# Fitting a Minibinder to a Surface of Mixed Chemistry

How does a small protein grip a surface where nonpolar patches lie among charged side chains? Covering a leucine or proline releases water, but covering a charge is costly unless it finds a partner. Our target, an SH3 domain-containing protein from Burkholderiaceae, poses both problems at one site.

Target sequence: MLTGATFSTSAKNNTLSVDSAGSIKFCRNKSDCEIVTPTGELKSAIDDGYENLSIVEIYKNGNQEIAATSAGGCSRFFSFDQAIHVFSALNVGAGKDICNYKIDGKYLTSAYKLDSKQHEDVYELKNGTYHLVLSDVCVGCDQVSRSIYRDGQLSEKLLVTSEIKYTQRQPVTSLVATDKAWLFAEASNASRTEMYLVKGDKVQLLEFNDADGLWYFVRYLSKKNGPILKWVKCESLAICK

Starting minibinder, 75 residues: GKFYSKSDDDLTPEEIKELGEELAEFFFSSIPGLELDPENRAAAEKQARQMLPDEAFEIFLEKLDKKVEEYEARR

Structure prediction before any mutation:
């Protein structure tokens, strides 16, 4: 048998399709096809309102999957085991639906509205599994709140610019606009530290807080002290002028 | 020019190296596909130049180049 060789066999030309009536067809070859009734987890999803079925290749490995999509545009994904005729749910979004999905190379995106804000979640395909790598909140706003995930854990937060495509959004920066900009341990007047920035200093904006005044959590890279992560009043920054 | 509370020491060479490498890793994690888009690379370099001391910026560039090499090796 050829080791390391890639070959295609017509004898294993298994395909899934969905016809205009919404029926799933499984073909072992061009002349051996059957209609497959949704069962198990796929049937449960259909009963829950995920009634729009389509065929996808979500893992880019030549295998086909079923996408079941709700009227709201959120999808769940299923594999088909031809030996036992069972549809099994795929854990693409780590327990979350993938909404208005788009495949972008190794990335898969989910776009949805939650609490009146547009969200975009980005998953990366690694070793056959999708992993959440970032989540943008308030897409379309002047400043988009981006959360970065590494190994399933929130690693960083930053503000990014408003470009339509997630790959084009850039970290937001500002100059200090006042002669002195005090640094605070929290978004609160009571937490002022002994540190301050001066006019012309440049900061990266990481978070915004407006619960008690207008504040930015910033990163400033000091030649003497390395990275400084503190709160600064919006009024001290050029971006707020 | 700013007031620093208690640190009178300049960064060590190791701290400068960490600063450059950490910012490079941050940009790679923060901008999906940074290794593929020259305009995004140029924007990241411009920001990093304004944020880093010269020695750390050179390390940032080296780390960025290494990440691109790693990507191209896996294609």

Every structure here, and every verdict on whether binding rises, falls or holds, is computed rather than measured. Each mutant is made from the best design so far, called the template, and compared with it. All mutations are in the binder.

## The lysine edge and the binder's helices

Could p.Leu36Asp + p.Arg74Glu give the binder a tighter hold? Leu36 lies in a loop and Arg74 in helix 3, and neither has a lasting contact with the target.

Prediction: Yes, a tighter hold. Glu74 forms a salt bridge with target Lys126, Asp36 grazes target Lys106, and binder Tyr71 now engages that same Lys106. Acidic groups probably suit this edge, though neither mutation can take the credit alone. Both enter the template.

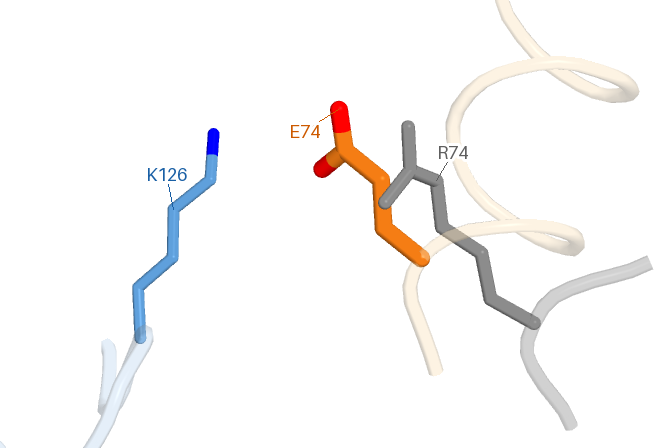
Close-up of p.Arg74Glu beside target Lys126, with the old side chain gray, the new one orange and the target residue blue. Throughout, dashed lines are the polar contacts of just the one model drawn; only those that persist from model to model count as bonds in the text.

True or false: p.Asn40Ser strengthens binding? Asn40, in helix 2, hydrogen-bonds to target Gln170 and the backbone of target Thr167.

Prediction: False; binding gets much weaker. Serine keeps the backbone bond but loses Gln170, and some distant contacts with target Asn225 and Gly226 also disappear. The shorter side chain probably cannot span both partners. Asn40 stays.

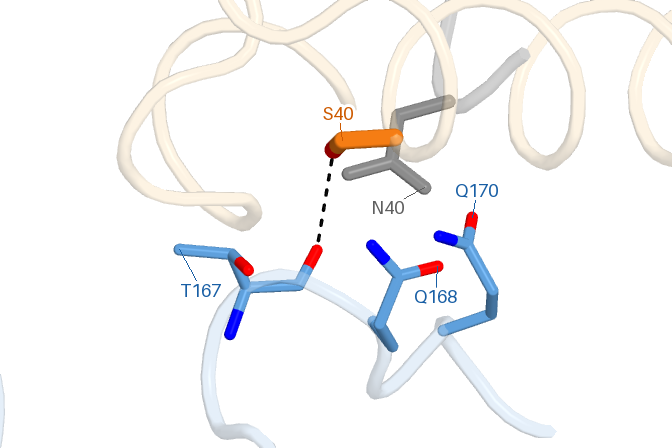
The p.Asn40Ser mutation with target Thr167, Gln168 and Gln170.

Up, down or flat: where does binding go after p.Tyr71Glu? This helix 3 tyrosine rests against target Lys106 and hydrogen-bonds to both it and target Glu124.

Prediction: Flat. Glu71 makes salt bridges with target Lys106 and Lys126 but sits near the negative Glu124. Repulsion and the loss of the ring may cancel the new attraction. The template keeps tyrosine.

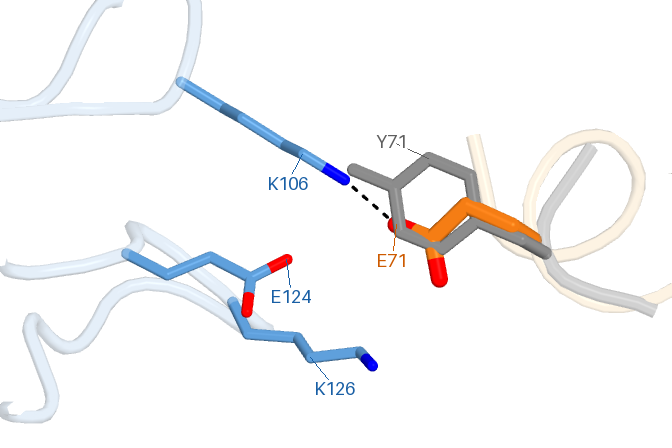
The p.Tyr71Glu mutation with target Lys106, Glu124 and Lys126.

## Helix 2 and the loops

How does p.Ser7Gln + p.Leu52Asp change binding? Both are loop positions: Ser7 has no consistent partner, while Leu52 leans on target Leu221.

Prediction: It erodes binding severely. The mutant cannot be placed reliably on the target, so there are no new contacts to read. Setting a charge against leucine is a plausible cause, but Gln7 may contribute. Neither mutation is kept.

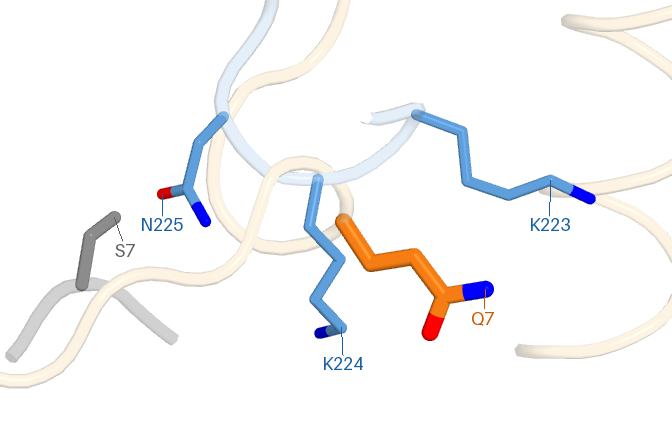
The p.Ser7Gln mutation near target Lys223, Lys224 and Asn225, with the mutant laid onto the template's pose.

Would p.Gln47Glu tighten or loosen the grip? From helix 2, Gln47 hydrogen-bonds to the backbone of target Pro171.

Prediction: Loosen it. Glu47 gains a hydrogen bond to target Thr173 and a salt bridge with target Lys202, but gives up Pro171. Glutamate cannot donate a hydrogen bond to a backbone carbonyl, and its new partners may not repay the cost of pulling a charge out of water. Glutamine remains.

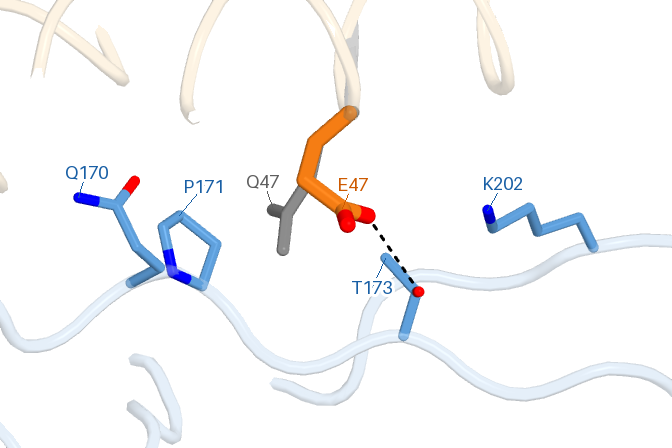
The p.Gln47Glu mutation with target Pro171, Thr173 and Lys202.

## Along helices 1 and 3

Does p.Ser29Tyr make the association less stable? Ser29, in helix 1, hydrogen-bonds to target Arg150.

Prediction: No, association becomes more stable. Tyrosine keeps the hydrogen bond and also lies against Arg150. Binder Glu25 gains a salt bridge to that arginine, although binder Lys67 brings a positive charge near it. The ring probably offers arginine a broad surface that serine lacks. Tyr29 joins the template.

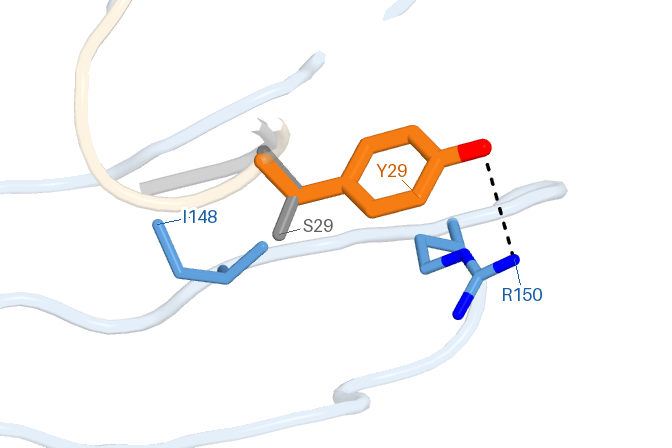
The p.Ser29Tyr mutation with target Ile148 and Arg150.

Could p.Glu55Ala + p.Glu74Phe give a tighter hold? Both sit in helix 3, where Glu55 has no regular target partner and Glu74 pairs with target Lys126.

Prediction: No, a looser hold. Ala55 finds no partner either, and Phe74 only brushes target Asn127. The missing salt bridge is the likeliest explanation, though the two mutations are not separated. Both glutamates stay.

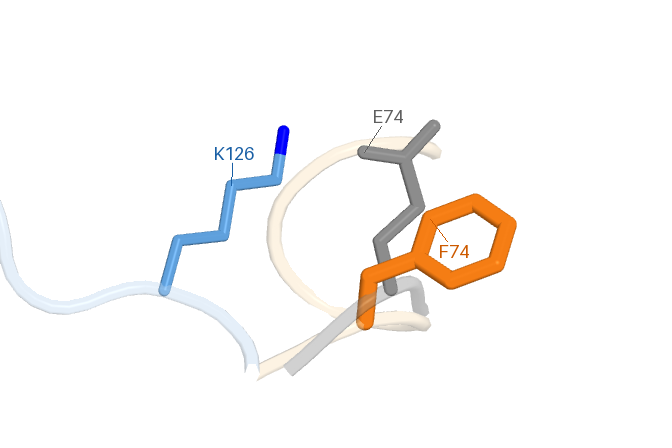
The p.Glu74Phe mutation beside target Lys126.

True or false: p.Phe27Leu strengthens binding? Phe27, in helix 1, presses against target Pro171.

Prediction: True, binding improves. Leu27 only skims target Pro171 and Gln204, so its own contacts do not explain the gain. Binder Gln47 trades its Pro171 bond for one to Gln204 and settles against target Thr173, while Tyr29 loses its hydrogen bond to target Arg150. Perhaps the smaller side chain lets its neighbours fit better. Leu27 is carried forward.

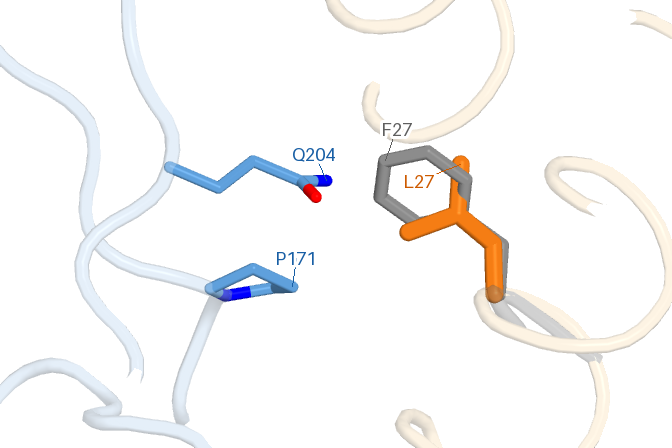
The p.Phe27Leu mutation with target Pro171 and Gln204.

## Where helix 1 runs into its loop

Is binding up, down or flat after p.Ser30Lys + p.Pro32Val? Ser30 closes helix 1, touching target Leu158 and hydrogen-bonding through its backbone to target Arg146. In the loop, Pro32 nestles among target Tyr107, Leu134, Tyr166 and Thr167.

Prediction: Far down. No trustworthy arrangement of the complex emerges. Lysine may crowd the site and repel Arg146, or valine may unsettle the turn; this pair cannot tell us which. The template is unchanged.

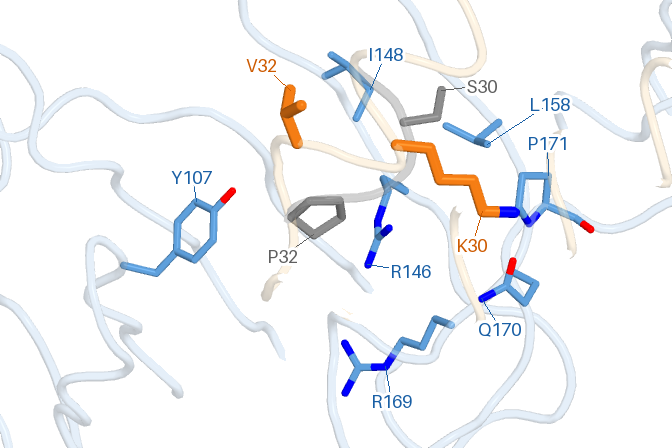
The p.Ser30Lys + p.Pro32Val mutant laid onto the template's pose, near target Tyr107, Arg146, Leu158 and Pro171.

Briefly, what does p.Asp36Trp do to binding? In the current template, this loop aspartate forms a salt bridge with target Lys106.

Prediction: It erodes binding. Tryptophan finds no lasting contact. Binder Pro32 exchanges target Tyr107 and Thr167 for Arg146, and binder Gly33 loses its backbone bond to Tyr107. The salt bridge may help hold the whole loop in place, and Asp36 is retained.

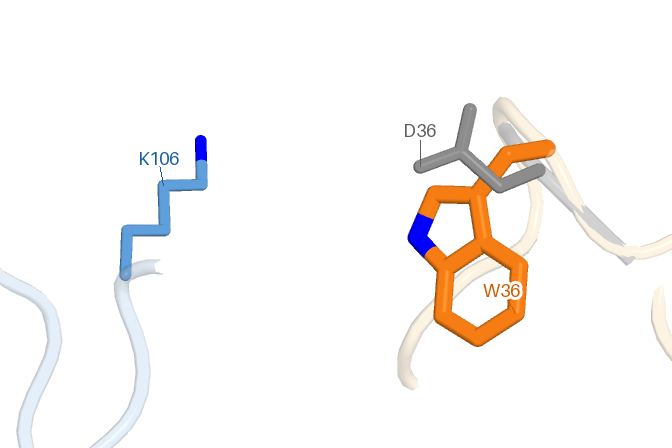
The p.Asp36Trp mutation beside target Lys106.

## Helix 1 and its loop against the target's strands

Would p.Phe26Ile tighten or loosen the grip? Phe26, in helix 1, spreads across target Glu156, Leu158, Gln204 and Arg219.

Prediction: Neither, likely. Isoleucine keeps only Glu156. Elsewhere, binder Tyr4 meets target Tyr196 and Gln47 regains its bond to target Pro171, while Asp36 loses its salt bridge. These shifts may balance, suggesting the ring itself is dispensable. With no gain, Phe26 stays.

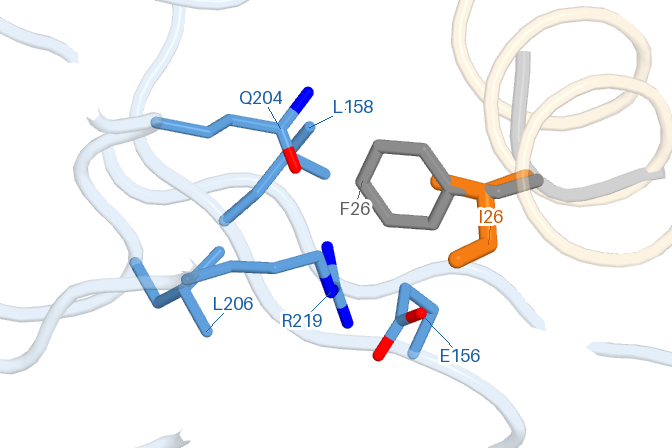
The p.Phe26Ile mutation with target Glu156, Leu158, Gln204 and Arg219.

Does p.Phe26Arg, replacing that same ring between target Glu156 and Arg219, make the association less stable?

Prediction: Yes, far less stable. Arg26 forms a salt bridge with Glu156 but lies against the positive Arg219. Binder Gln47 and Pro53 also lose their respective contacts with target Gln204 and Lys223. Repulsion and the cost of burying charge probably outweigh the new pairing. The mutant is set aside.

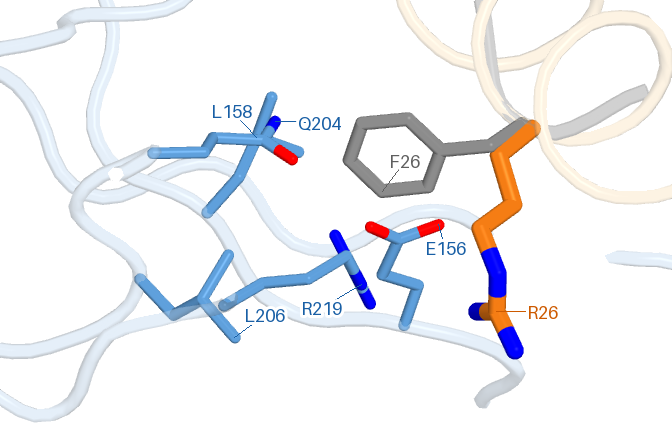
The p.Phe26Arg mutation with target Glu156, Leu158, Gln204 and Arg219.

Could p.Pro32Arg secure a tighter hold? Recall that this loop proline contacts target Tyr107, Leu134, Tyr166 and Thr167.

Prediction: No, a looser hold. Arginine still reaches all but Thr167, yet binder Gly33 loses its bond to Tyr107, Asp36 its salt bridge, and distant Leu11 its backbone bond to target Lys223. Proline's rigidity probably positions the surrounding loop. Pro32 remains.

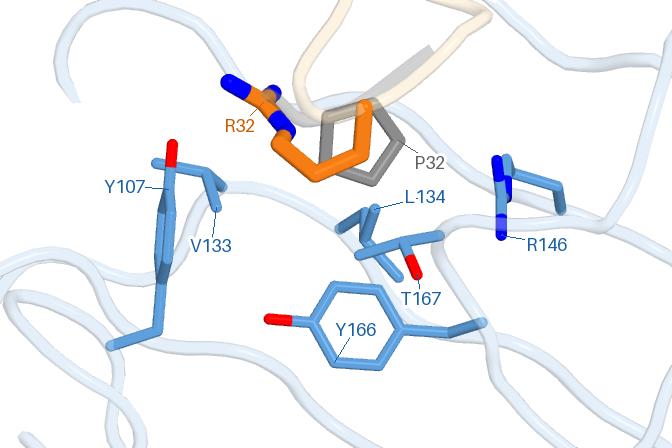
The p.Pro32Arg mutation with target Tyr107, Leu134, Tyr166 and Thr167.

## The amino-terminal loop and helix 1

True or false: p.Lys2Leu strengthens binding? Lys2, in the binder's opening loop, has no persistent target contact.

Prediction: False; binding is essentially unchanged. Leu2 lightly meets target Tyr196, and binder Leu11 loses its backbone bond to target Lys223. Such a glancing contact probably buries too little surface to matter. The template keeps lysine.

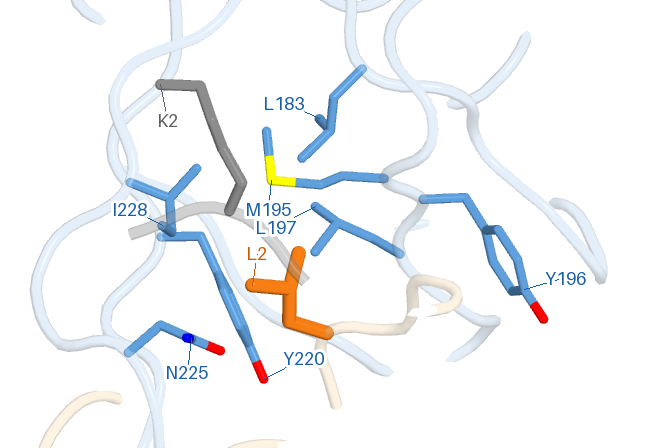
The p.Lys2Leu mutation near target Met195, Tyr196 and Leu197, with the template laid onto the mutant's pose.

Up, down or flat after p.Phe3Leu? In the same loop, Phe3 rests on target Tyr196.

Prediction: Flat. Leucine settles on neighbouring target Met195 instead, so one nonpolar contact seems to substitute for another. The mutation is not adopted.

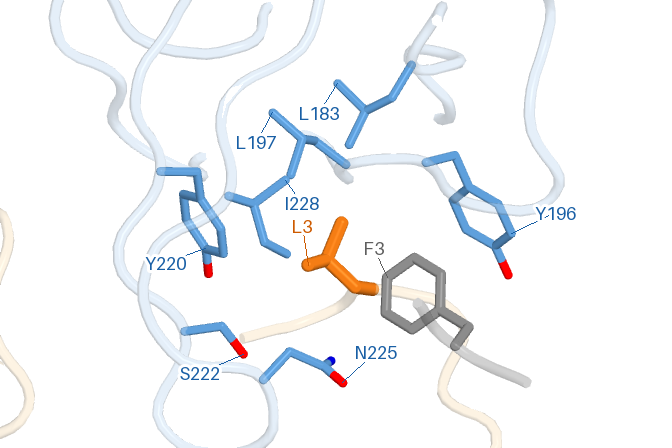
The p.Phe3Leu mutation near target Tyr196, Leu197 and Tyr220, with the template laid onto the mutant's pose.

How, in short, does p.Phe26Glu change binding? The helix 1 ring it replaces covers target Glu156, Leu158, Gln204 and Arg219.

Prediction: It erodes binding. Glu26 forms a salt bridge with Arg219 and a hydrogen bond to Gln204, but approaches the negative Glu156, and binder Gln47 loses its own bond to Gln204. Either charge at position 26 meets a like charge, which may explain why neutral isoleucine is tolerated while arginine and glutamate are not. Phe26 stays.

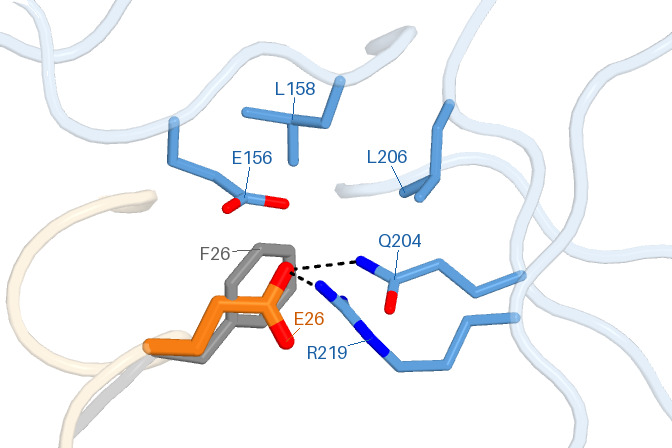
The p.Phe26Glu mutation with target Glu156, Leu158, Gln204 and Arg219.

## The interface as a whole

The best design carries p.Phe27Leu + p.Ser29Tyr + p.Leu36Asp + p.Arg74Glu. It is predicted to bind far better than the starting design, and its interface is modelled with confidence.

Best design: GKFYSKSDDDLTPEEIKELGEELAEFLFYSIPGLEDDPENRAAAEKQARQMLPDEAFEIFLEKLDKKVEEYEAER

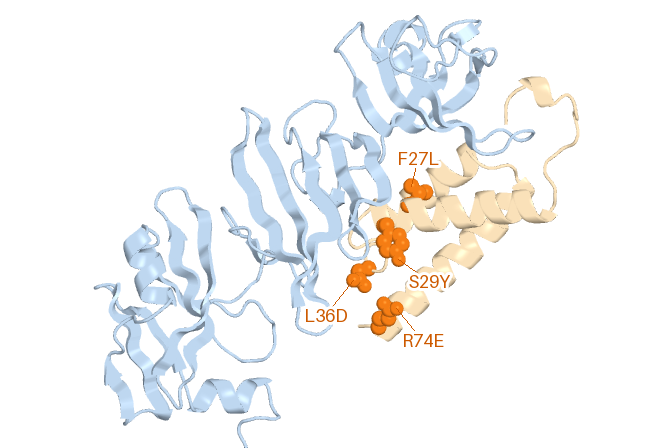
The whole complex, with the target pale blue, the binder pale orange and the side chains that differ from the start as orange spheres.

So what does this target want? The predictions favor a nonpolar centre, with binder Leu19, Leu23, Met51 and Leu52 gathered around target Leu221. Along helix 1, they favor an uncharged, hydrophobic side chain at 26, leucine over phenylalanine at 27, and tyrosine at 29 against target Arg150. Beyond it, they prefer proline at 32 and the hydrogen-bonding amides of Asn40 and Gln47. At the edge, they favor acids at 36 and 74, facing target Lys106 and Lys126. Binder positions 2, 3 and 71 tolerate the replacements tried.

The predictions argue against either charge at 26, an acid at 47, a shorter side chain at 40, and aromatic rings in place of the edge acids. Lysine at 30 and aspartate at 52 are also suspect, although that evidence, like the evidence at 74, comes only from paired mutations. Before trusting a new salt bridge here, ask what it displaces and which other charges lie beside it.